# Nanobody mutations against a Leuconostoc MarR-type protein

Acidic, basic and greasy side chains lie close together on this site, where helices give way to loops and short strands. A binder has to cover the nonpolar parts while repaying the polar groups for the water they lose. The target is an HTH marR-type domain-containing protein from Leuconostoc, and the binder is a nanobody. No binder here has been made or assayed; structures and binding effects alike are predictions.

Target sequence: MDKIEKLRYLTKAVDLEGEKQFAQLLSSEDITPTQNEVLKILDRYGSLSISEVGDLLICGSDNPSRVVQRLLLKNLIIKEKNGSDSRKTNLVLTELGKQTLNKTTIIENQFNHQIAQNFENTIAIDKLIDIFTKQISGSKTLQQISTREL

Starting nanobody: QVQLVESVGGLVQPGDSLRLSCAASGPDSRIFISAWFRQVPGKEREFVSHININGRAEYADSVEGRFTISRDSAKRTVYLQMNTLAPEDTAAYYCAAMIRLRLRLRRPENYDSWGQGTLVTVSS

Numbering runs sequentially along each chain, without an antibody scheme. Each mutant is built on and compared with the parent sequence, meaning the best design so far. The starting nanobody has no reliably modelled binding position.

## Arg106→Tyr

Following Arg106→Tyr, the binder is predicted to bind less tightly. This CDR3 mutation trades a positive charge for an aromatic ring. Neither version docks convincingly, so no contact accounts for the difference.

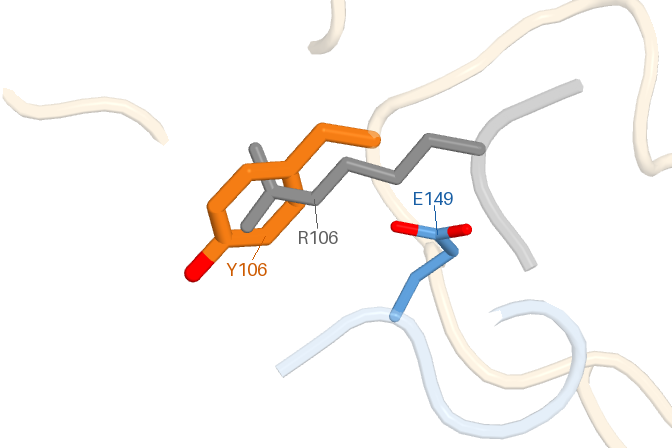
Arg106→Tyr is shown with target Glu149, with the old side chain in gray, the new one in orange and target residues in blue. Dashes in these pictures mark polar contacts in a single prediction; the text goes by what most predictions agree on, which may be fewer bonds.

## Phe32→Met + Ile33→Trp + Leu105→Arg

Due to these mutations, the modelled interaction is undermined. Two hydrophobic CDR1 residues change shape and CDR3 gains a charge. The placement remains uncertain, and the three effects cannot be separated.

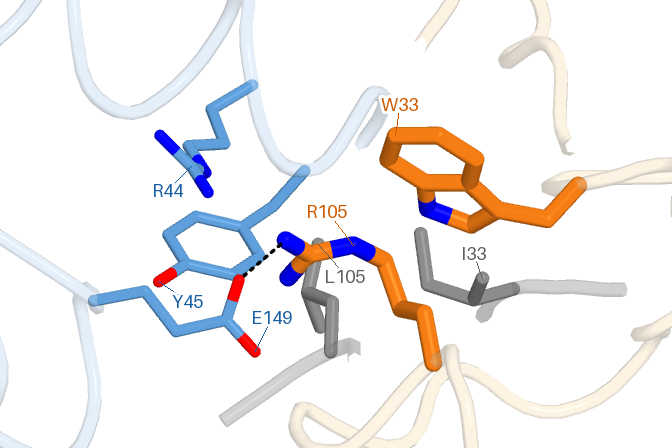
Leu105→Arg and Ile33→Trp are shown with target Arg44, Tyr45 and Glu149.

## Leu105→Lys

The Leu105→Lys mutant loses predicted affinity. This time a positive charge enters position 105 alone. That hints at a preference for a nonpolar residue, though there is no dependable structure to check it against.

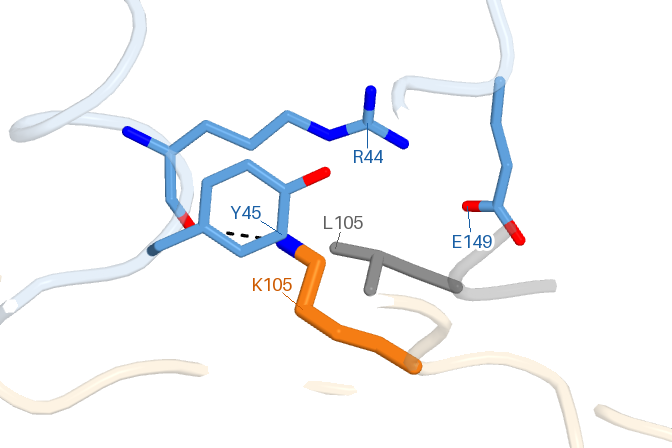
Leu105→Lys is shown with target Arg44, Tyr45 and Glu149.

## Asn52→Leu

Following Asn52→Leu, weaker binding is expected. CDR2 gives up a hydrogen-bonding amide for a hydrocarbon of similar size. With docking still unresolved, the cause stays open, and the starting sequence remains the parent.

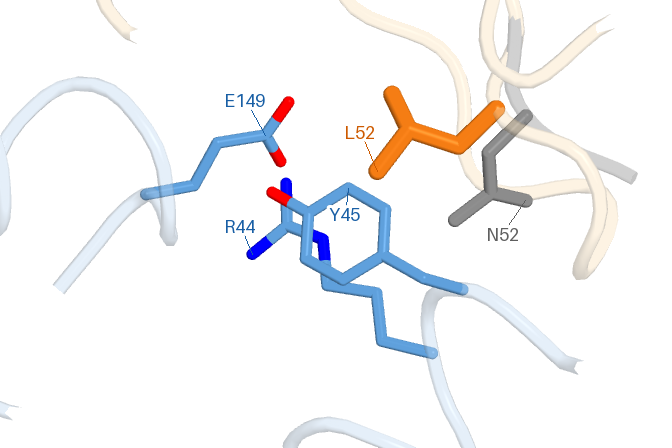
Asn52→Leu is shown with target Arg44, Tyr45 and Glu149, with the old binder laid onto the new pose.

## Glu58→Tyr

Due to Glu58→Tyr, the predicted interaction is greatly reinforced. A defined complex now appears, with the new CDR2 tyrosine lying against target Arg44. Aromatic rings pair well with arginine's flat, charged head, which may help settle the loop. This mutant becomes the parent sequence.

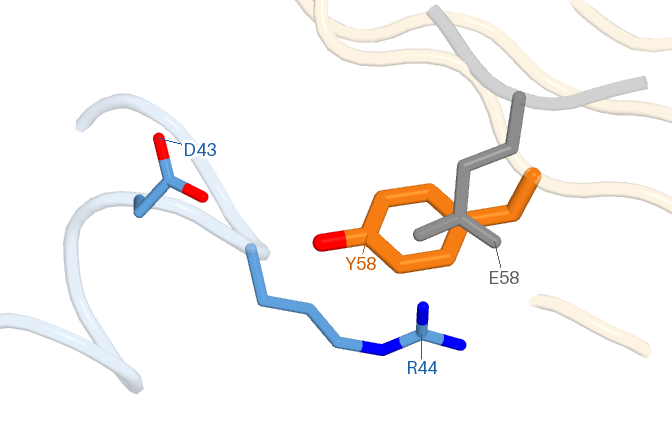
Glu58→Tyr is shown with target Asp43 and Arg44.

## Arg56→Tyr

The Arg56→Tyr mutant loses much of its predicted affinity. In the parent, CDR2 Arg56 rests against target Asp43 and forms a salt bridge with it. Tyrosine cannot supply that charge, and the binder no longer finds a clear position, suggesting that the ion pair is an anchor.

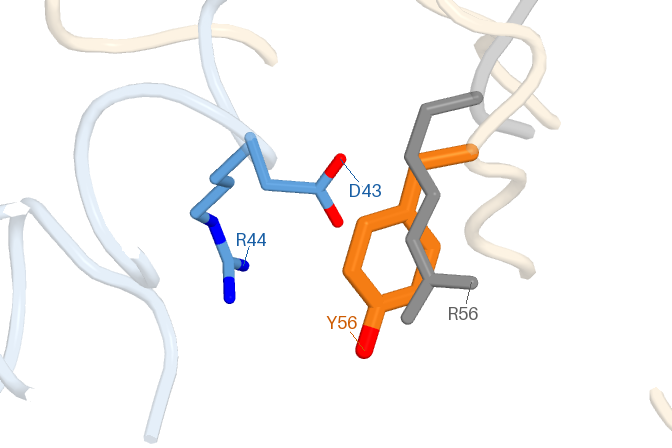
Arg56→Tyr is shown with target Asp43 and Arg44.

## Ile53→Ser + Leu101→Pro + Leu103→Tyr

Following these mutations, the binder is expected to hold less tightly. It also shifts on the target. In CDR2, Ile53 covers target Gly46, whereas Ser53 hydrogen-bonds to the backbone of Tyr45 and Ser47. In CDR3, position 101 moves from target Leu48 to Tyr45 and Leu56. Position 103 leaves Tyr45 and Leu56 for Arg44 and Arg148, and its backbone hydrogen bond switches from Tyr45 to Arg44.

Binder Arg30 swaps its salt bridge from target Glu80 to Glu52, while binder Tyr58 and Leu105 lose their contacts with Arg44 and Tyr45. The new arrangement apparently fails to repay these losses, but no single mutation can be blamed.

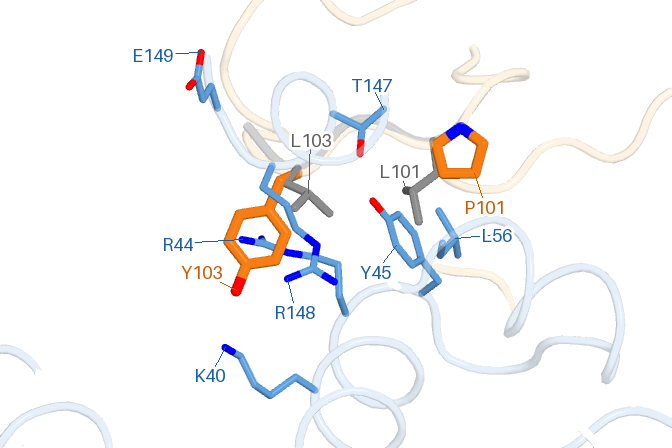
Leu103→Tyr and Leu101→Pro are shown with target residues including Arg44, Tyr45, Leu56 and Arg148, with the old binder laid onto the new pose.

## Leu101→Asn

Due to Leu101→Asn, the computed interaction is weakened. Leucine's contact with target Leu48 gives way to a hydrogen bond with the Ser47 backbone. Binder Asn54 picks up target Lys98, but binder Asn52 loses Tyr45. In this parent, the polar bond seems too little compensation for the hydrophobic contact.

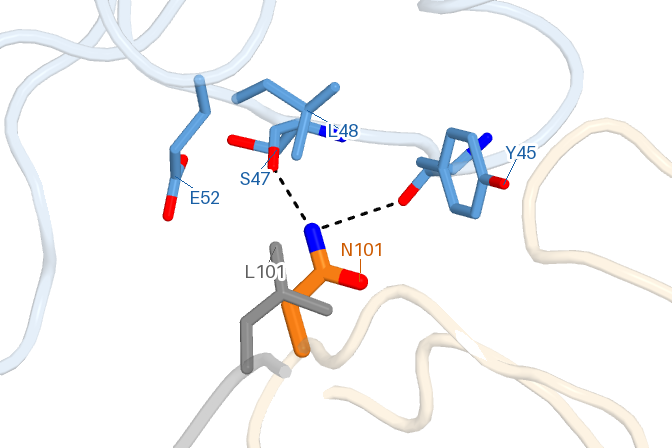
Leu101→Asn is shown with target Tyr45, Ser47, Leu48 and Glu52.

## Leu105→Ile

The Leu105→Ile mutant loses predicted affinity. Both isomers touch target Tyr45, and the isoleucine's backbone adds a hydrogen bond to Glu149, although binder Asn52 slips off Tyr45. These contacts do not clearly explain the decline. The parent still carries only Glu58→Tyr.

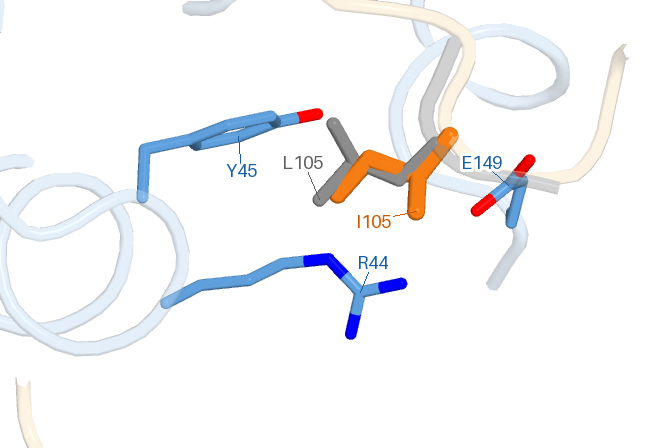
Leu105→Ile is shown with target Arg44, Tyr45 and Glu149.

## Phe32→Asn + Tyr58→Leu + Leu103→Tyr

Following these mutations, the binder is predicted to bind far more tightly. Phe32 only grazes target Ser47 and Asn90, and Asn32 has no lasting partner. Leu58 takes over the contact with target Arg44.

Tyr103 keeps leucine's backbone hydrogen bond to target Tyr45 and its contacts with Tyr45 and Leu56. It also reaches Glu52, Asp55 and Thr147, and hydrogen-bonds to Asp55. Binder Arg104 gains a hydrogen bond to target Ser146, while binder Arg106 loses its salt bridge to Glu149. This comparison alone cannot divide the credit, and all three mutations enter the parent sequence.

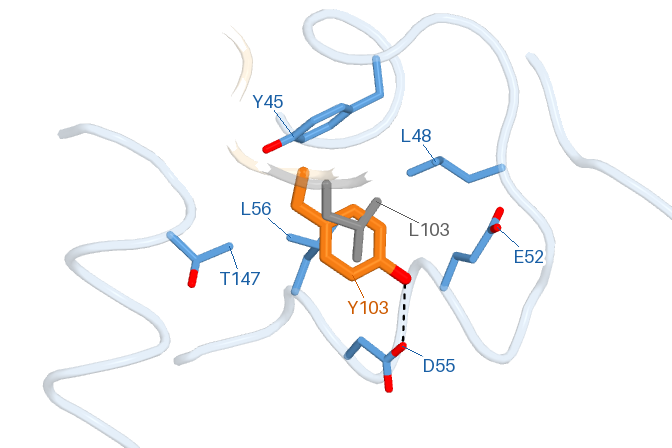
Leu103→Tyr is shown with target Tyr45, Leu48, Glu52, Asp55, Leu56 and Thr147.

## Tyr103→Leu

Due to Tyr103→Leu, the modelled interaction is undermined. Leucine retains the backbone bond and touches target Tyr45, Glu52 and Leu56, but misses Asp55 and Thr147. New contacts elsewhere, including a hydrogen bond from binder His50 to target Glu149, do not make up the difference. This reversal isolates a contribution from Tyr103, probably because its ring covers the patch while its hydroxyl reaches the acid. Tyrosine stays.

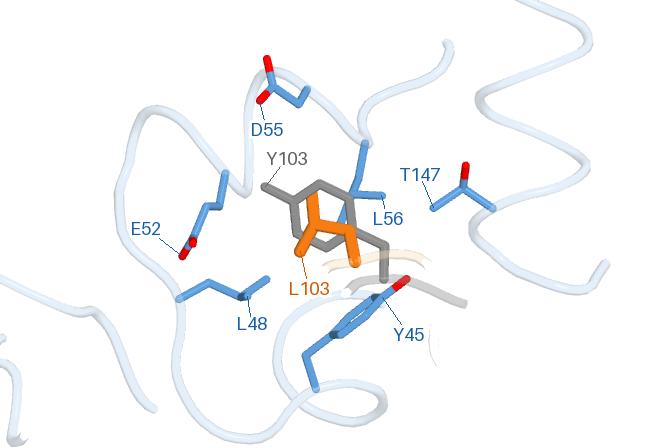
Tyr103→Leu is shown with target Tyr45, Leu48, Glu52, Asp55, Leu56 and Thr147.

## Arg56→Ala

The Arg56→Ala mutant suffers a large drop in predicted affinity. The salt bridge to target Asp43 is removed, and the docking becomes uncertain. Since small alanine fares as poorly as bulky tyrosine, the missing long, positive side chain is a likelier cause than crowding.

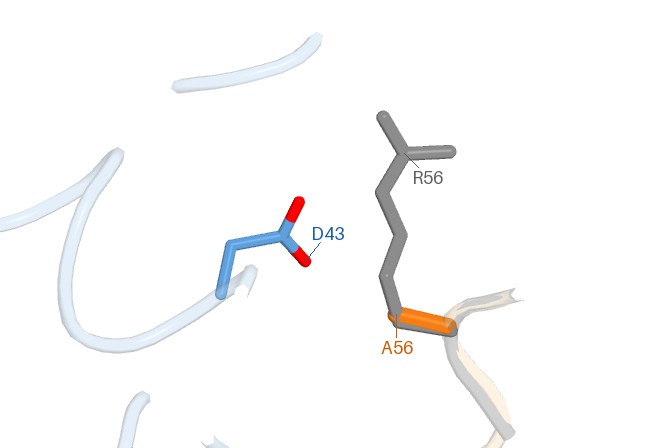
Arg56→Ala is shown with target Asp43, with the mutant laid onto the parent's pose.

## Asn52→Gly + Ile53→Trp + Tyr103→Pro

Following these mutations, much weaker binding is expected. No trustworthy complex remains. In the parent, Asn52 hydrogen-bonds to the backbone of target Asp43 and Arg44, Ile53 lies on Gly46, and Tyr103 bonds to Tyr45 and Asp55. Glycine removes the amide, tryptophan adds bulk against the target's backbone, and proline lacks both the phenol ring and a backbone NH. Any of these could be responsible.

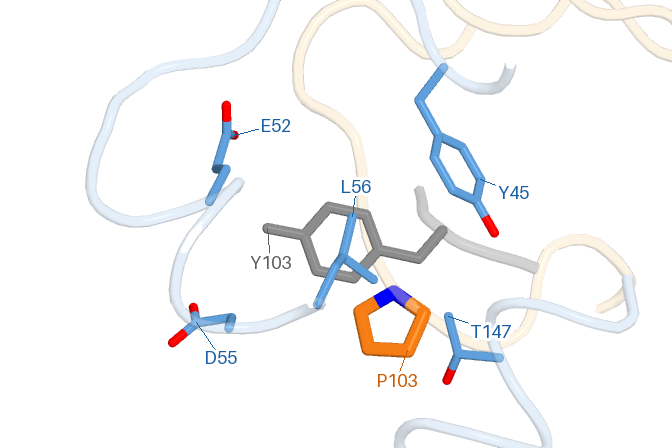
Tyr103→Pro is shown with target Tyr45, Glu52, Asp55, Leu56 and Thr147.

## Leu101→Asn in the Asn32, Leu58, Tyr103 background

Due to Leu101→Asn, the predicted interaction is reinforced. In this parent, Leu101 only brushes its neighbors on the target. Asn101 hydrogen-bonds to the Ser47 backbone and to Glu52, and sits against Leu48 and Glu52. Binder Asn32 now bonds to the backbone of target Tyr45 and Ser47, although binder Asn52 and Tyr103 lose side-chain contact with Tyr45, and Asn54 its bond to Gly46.

The same mutation lowered predicted affinity earlier. Here it seems to sacrifice little packing and to complete a polar network with Asn32, which was previously phenylalanine. Asn101 joins the parent sequence.

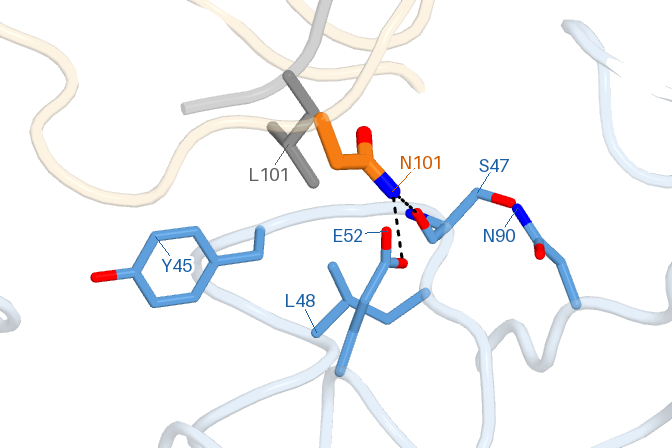
Leu101→Asn is shown with target Tyr45, Ser47, Leu48, Glu52 and Asn90.

## Leu58→Glu

The Leu58→Glu mutant gains predicted affinity. Leu58 by now hardly reaches target Arg44, whereas glutamate forms a salt bridge with it. Binder Asn54 adds a bond to the target's Asp43 backbone, and binder Arg106 loses a salt bridge to Glu149. Binder Arg56 moves against Arg44, a meeting of like charges that the acid may ease.

Glu58 is the starting residue, whose replacement by tyrosine helped so much. Its ion pair apparently pays only once other contacts hold the binder in place. This mutant becomes the parent sequence.

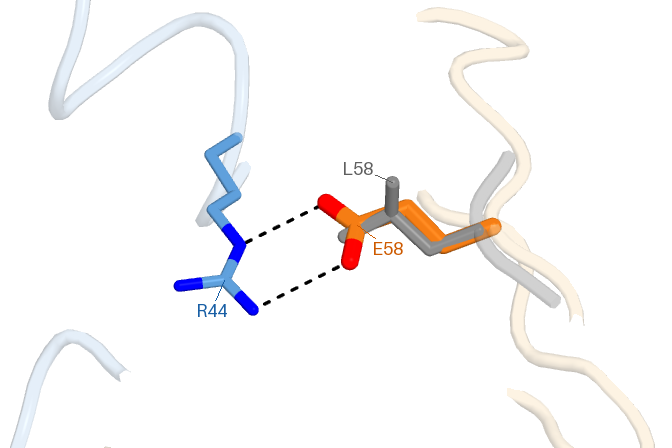
Leu58→Glu is shown with target Arg44.

## Asn54→Leu

Following Asn54→Leu, the binder is expected to bind far less tightly. CDR2 Asn54 hydrogen-bonds to the backbone of target Leu42 and Asp43 and touches Lys98. Leucine is similar in size but cannot make those bonds, which may be why the model no longer settles on a placement.

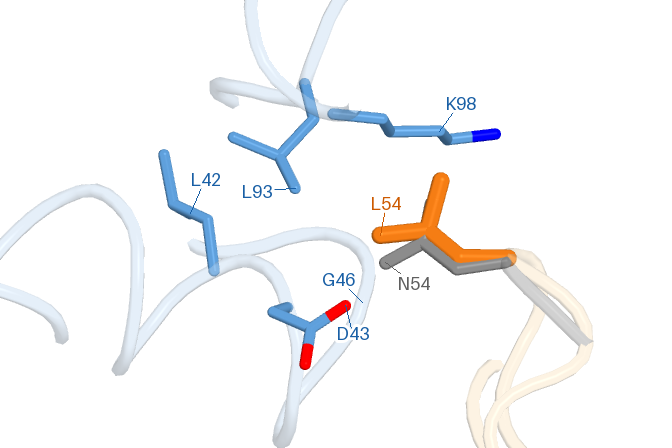
Asn54→Leu is shown with target Leu42, Asp43, Gly46, Leu93 and Lys98, with the mutant laid onto the parent's pose.

## Asn54→Tyr

Due to Asn54→Tyr, the computed interaction is severely undermined. Tyrosine spreads over target Asp43, Gly46, Val92, Leu93 and Lys98 and bonds to the Leu93 backbone. However, the bonds to Leu42 and Asp43 vanish, and binder Tyr103 lets go of Asp55 while regaining Tyr45. Together with the leucine result, this suggests that a compact amide matters more here than covered surface.

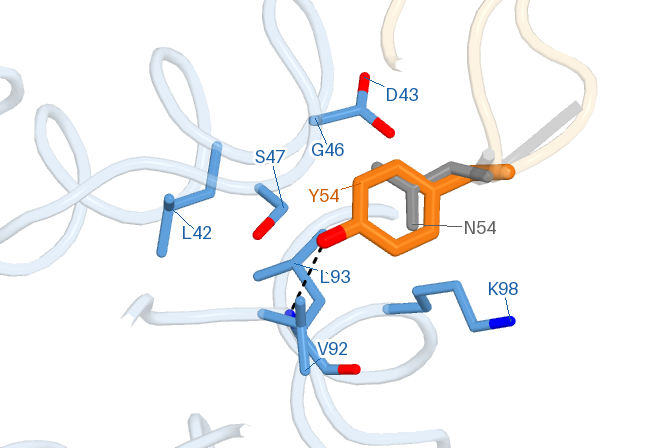
Asn54→Tyr is shown with target residues including Leu42, Asp43, Val92, Leu93 and Lys98.

## Leu105→Val

The Leu105→Val mutant loses predicted affinity. Valine still touches target Tyr45, but binder Tyr103 loses its backbone bond to that residue, and binder Ser29 leaves Gly83. Valine and isoleucine both branch next to the backbone, and lysine adds charge, so the position may need leucine's shape as well as its greasiness.

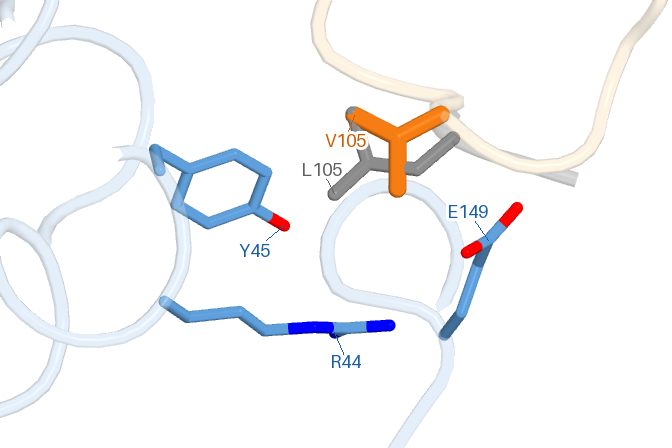
Leu105→Val is shown with target Arg44, Tyr45 and Glu149.

## The best design and what the target asks for

The best design is the parent sequence left by Leu58→Glu. Its net changes from the start are Phe32→Asn + Leu101→Asn + Leu103→Tyr. It is predicted to bind far more tightly than the starting nanobody, through a confidently modelled interface.

Final nanobody: QVQLVESVGGLVQPGDSLRLSCAASGPDSRINISAWFRQVPGKEREFVSHININGRAEYADSVEGRFTISRDSAKRTVYLQMNTLAPEDTAAYYCAAMIRNRYRLRRPENYDSWGQGTLVTVSS

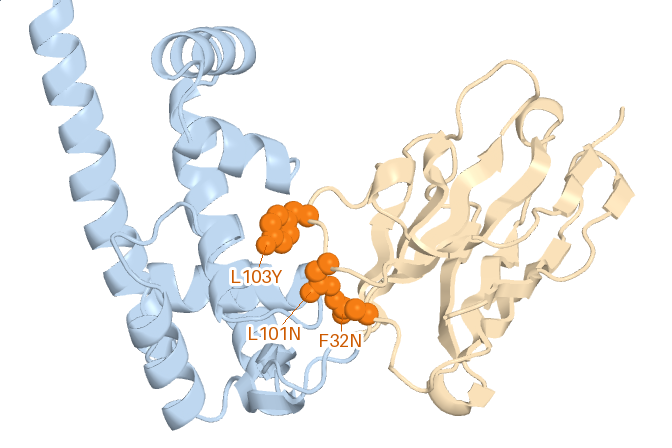
The whole final complex is shown with the target in pale blue, the binder in pale orange and the side chains that differ from the start as orange spheres.

The predictions favor a binder that hydrogen-bonds to the target's backbone from Leu42 to Ser47, where a helix ends in a loop. Asparagines at binder positions 32, 52, 54 and 101 do this, with the clearest evidence at 54. Complementary charges sit alongside: binder Arg56 pairs with target Asp43 and, once the interface is established, binder Glu58 pairs with Arg44. Binder Arg30 also meets target Glu80, though it is never varied.

In CDR3, the predictions favor tyrosine at 103, spanning target Leu56 and Thr147 and bonding to Asp55, and leucine at 105 against target Tyr45. They disfavor neutral replacements for Arg56, hydrophobic or bulky residues at 54, and charged or β-branched residues at 105. More contact does not guarantee better predicted binding, and the preferences at 58 and 101 depend on the surrounding interface, so both deserve another look whenever it changes.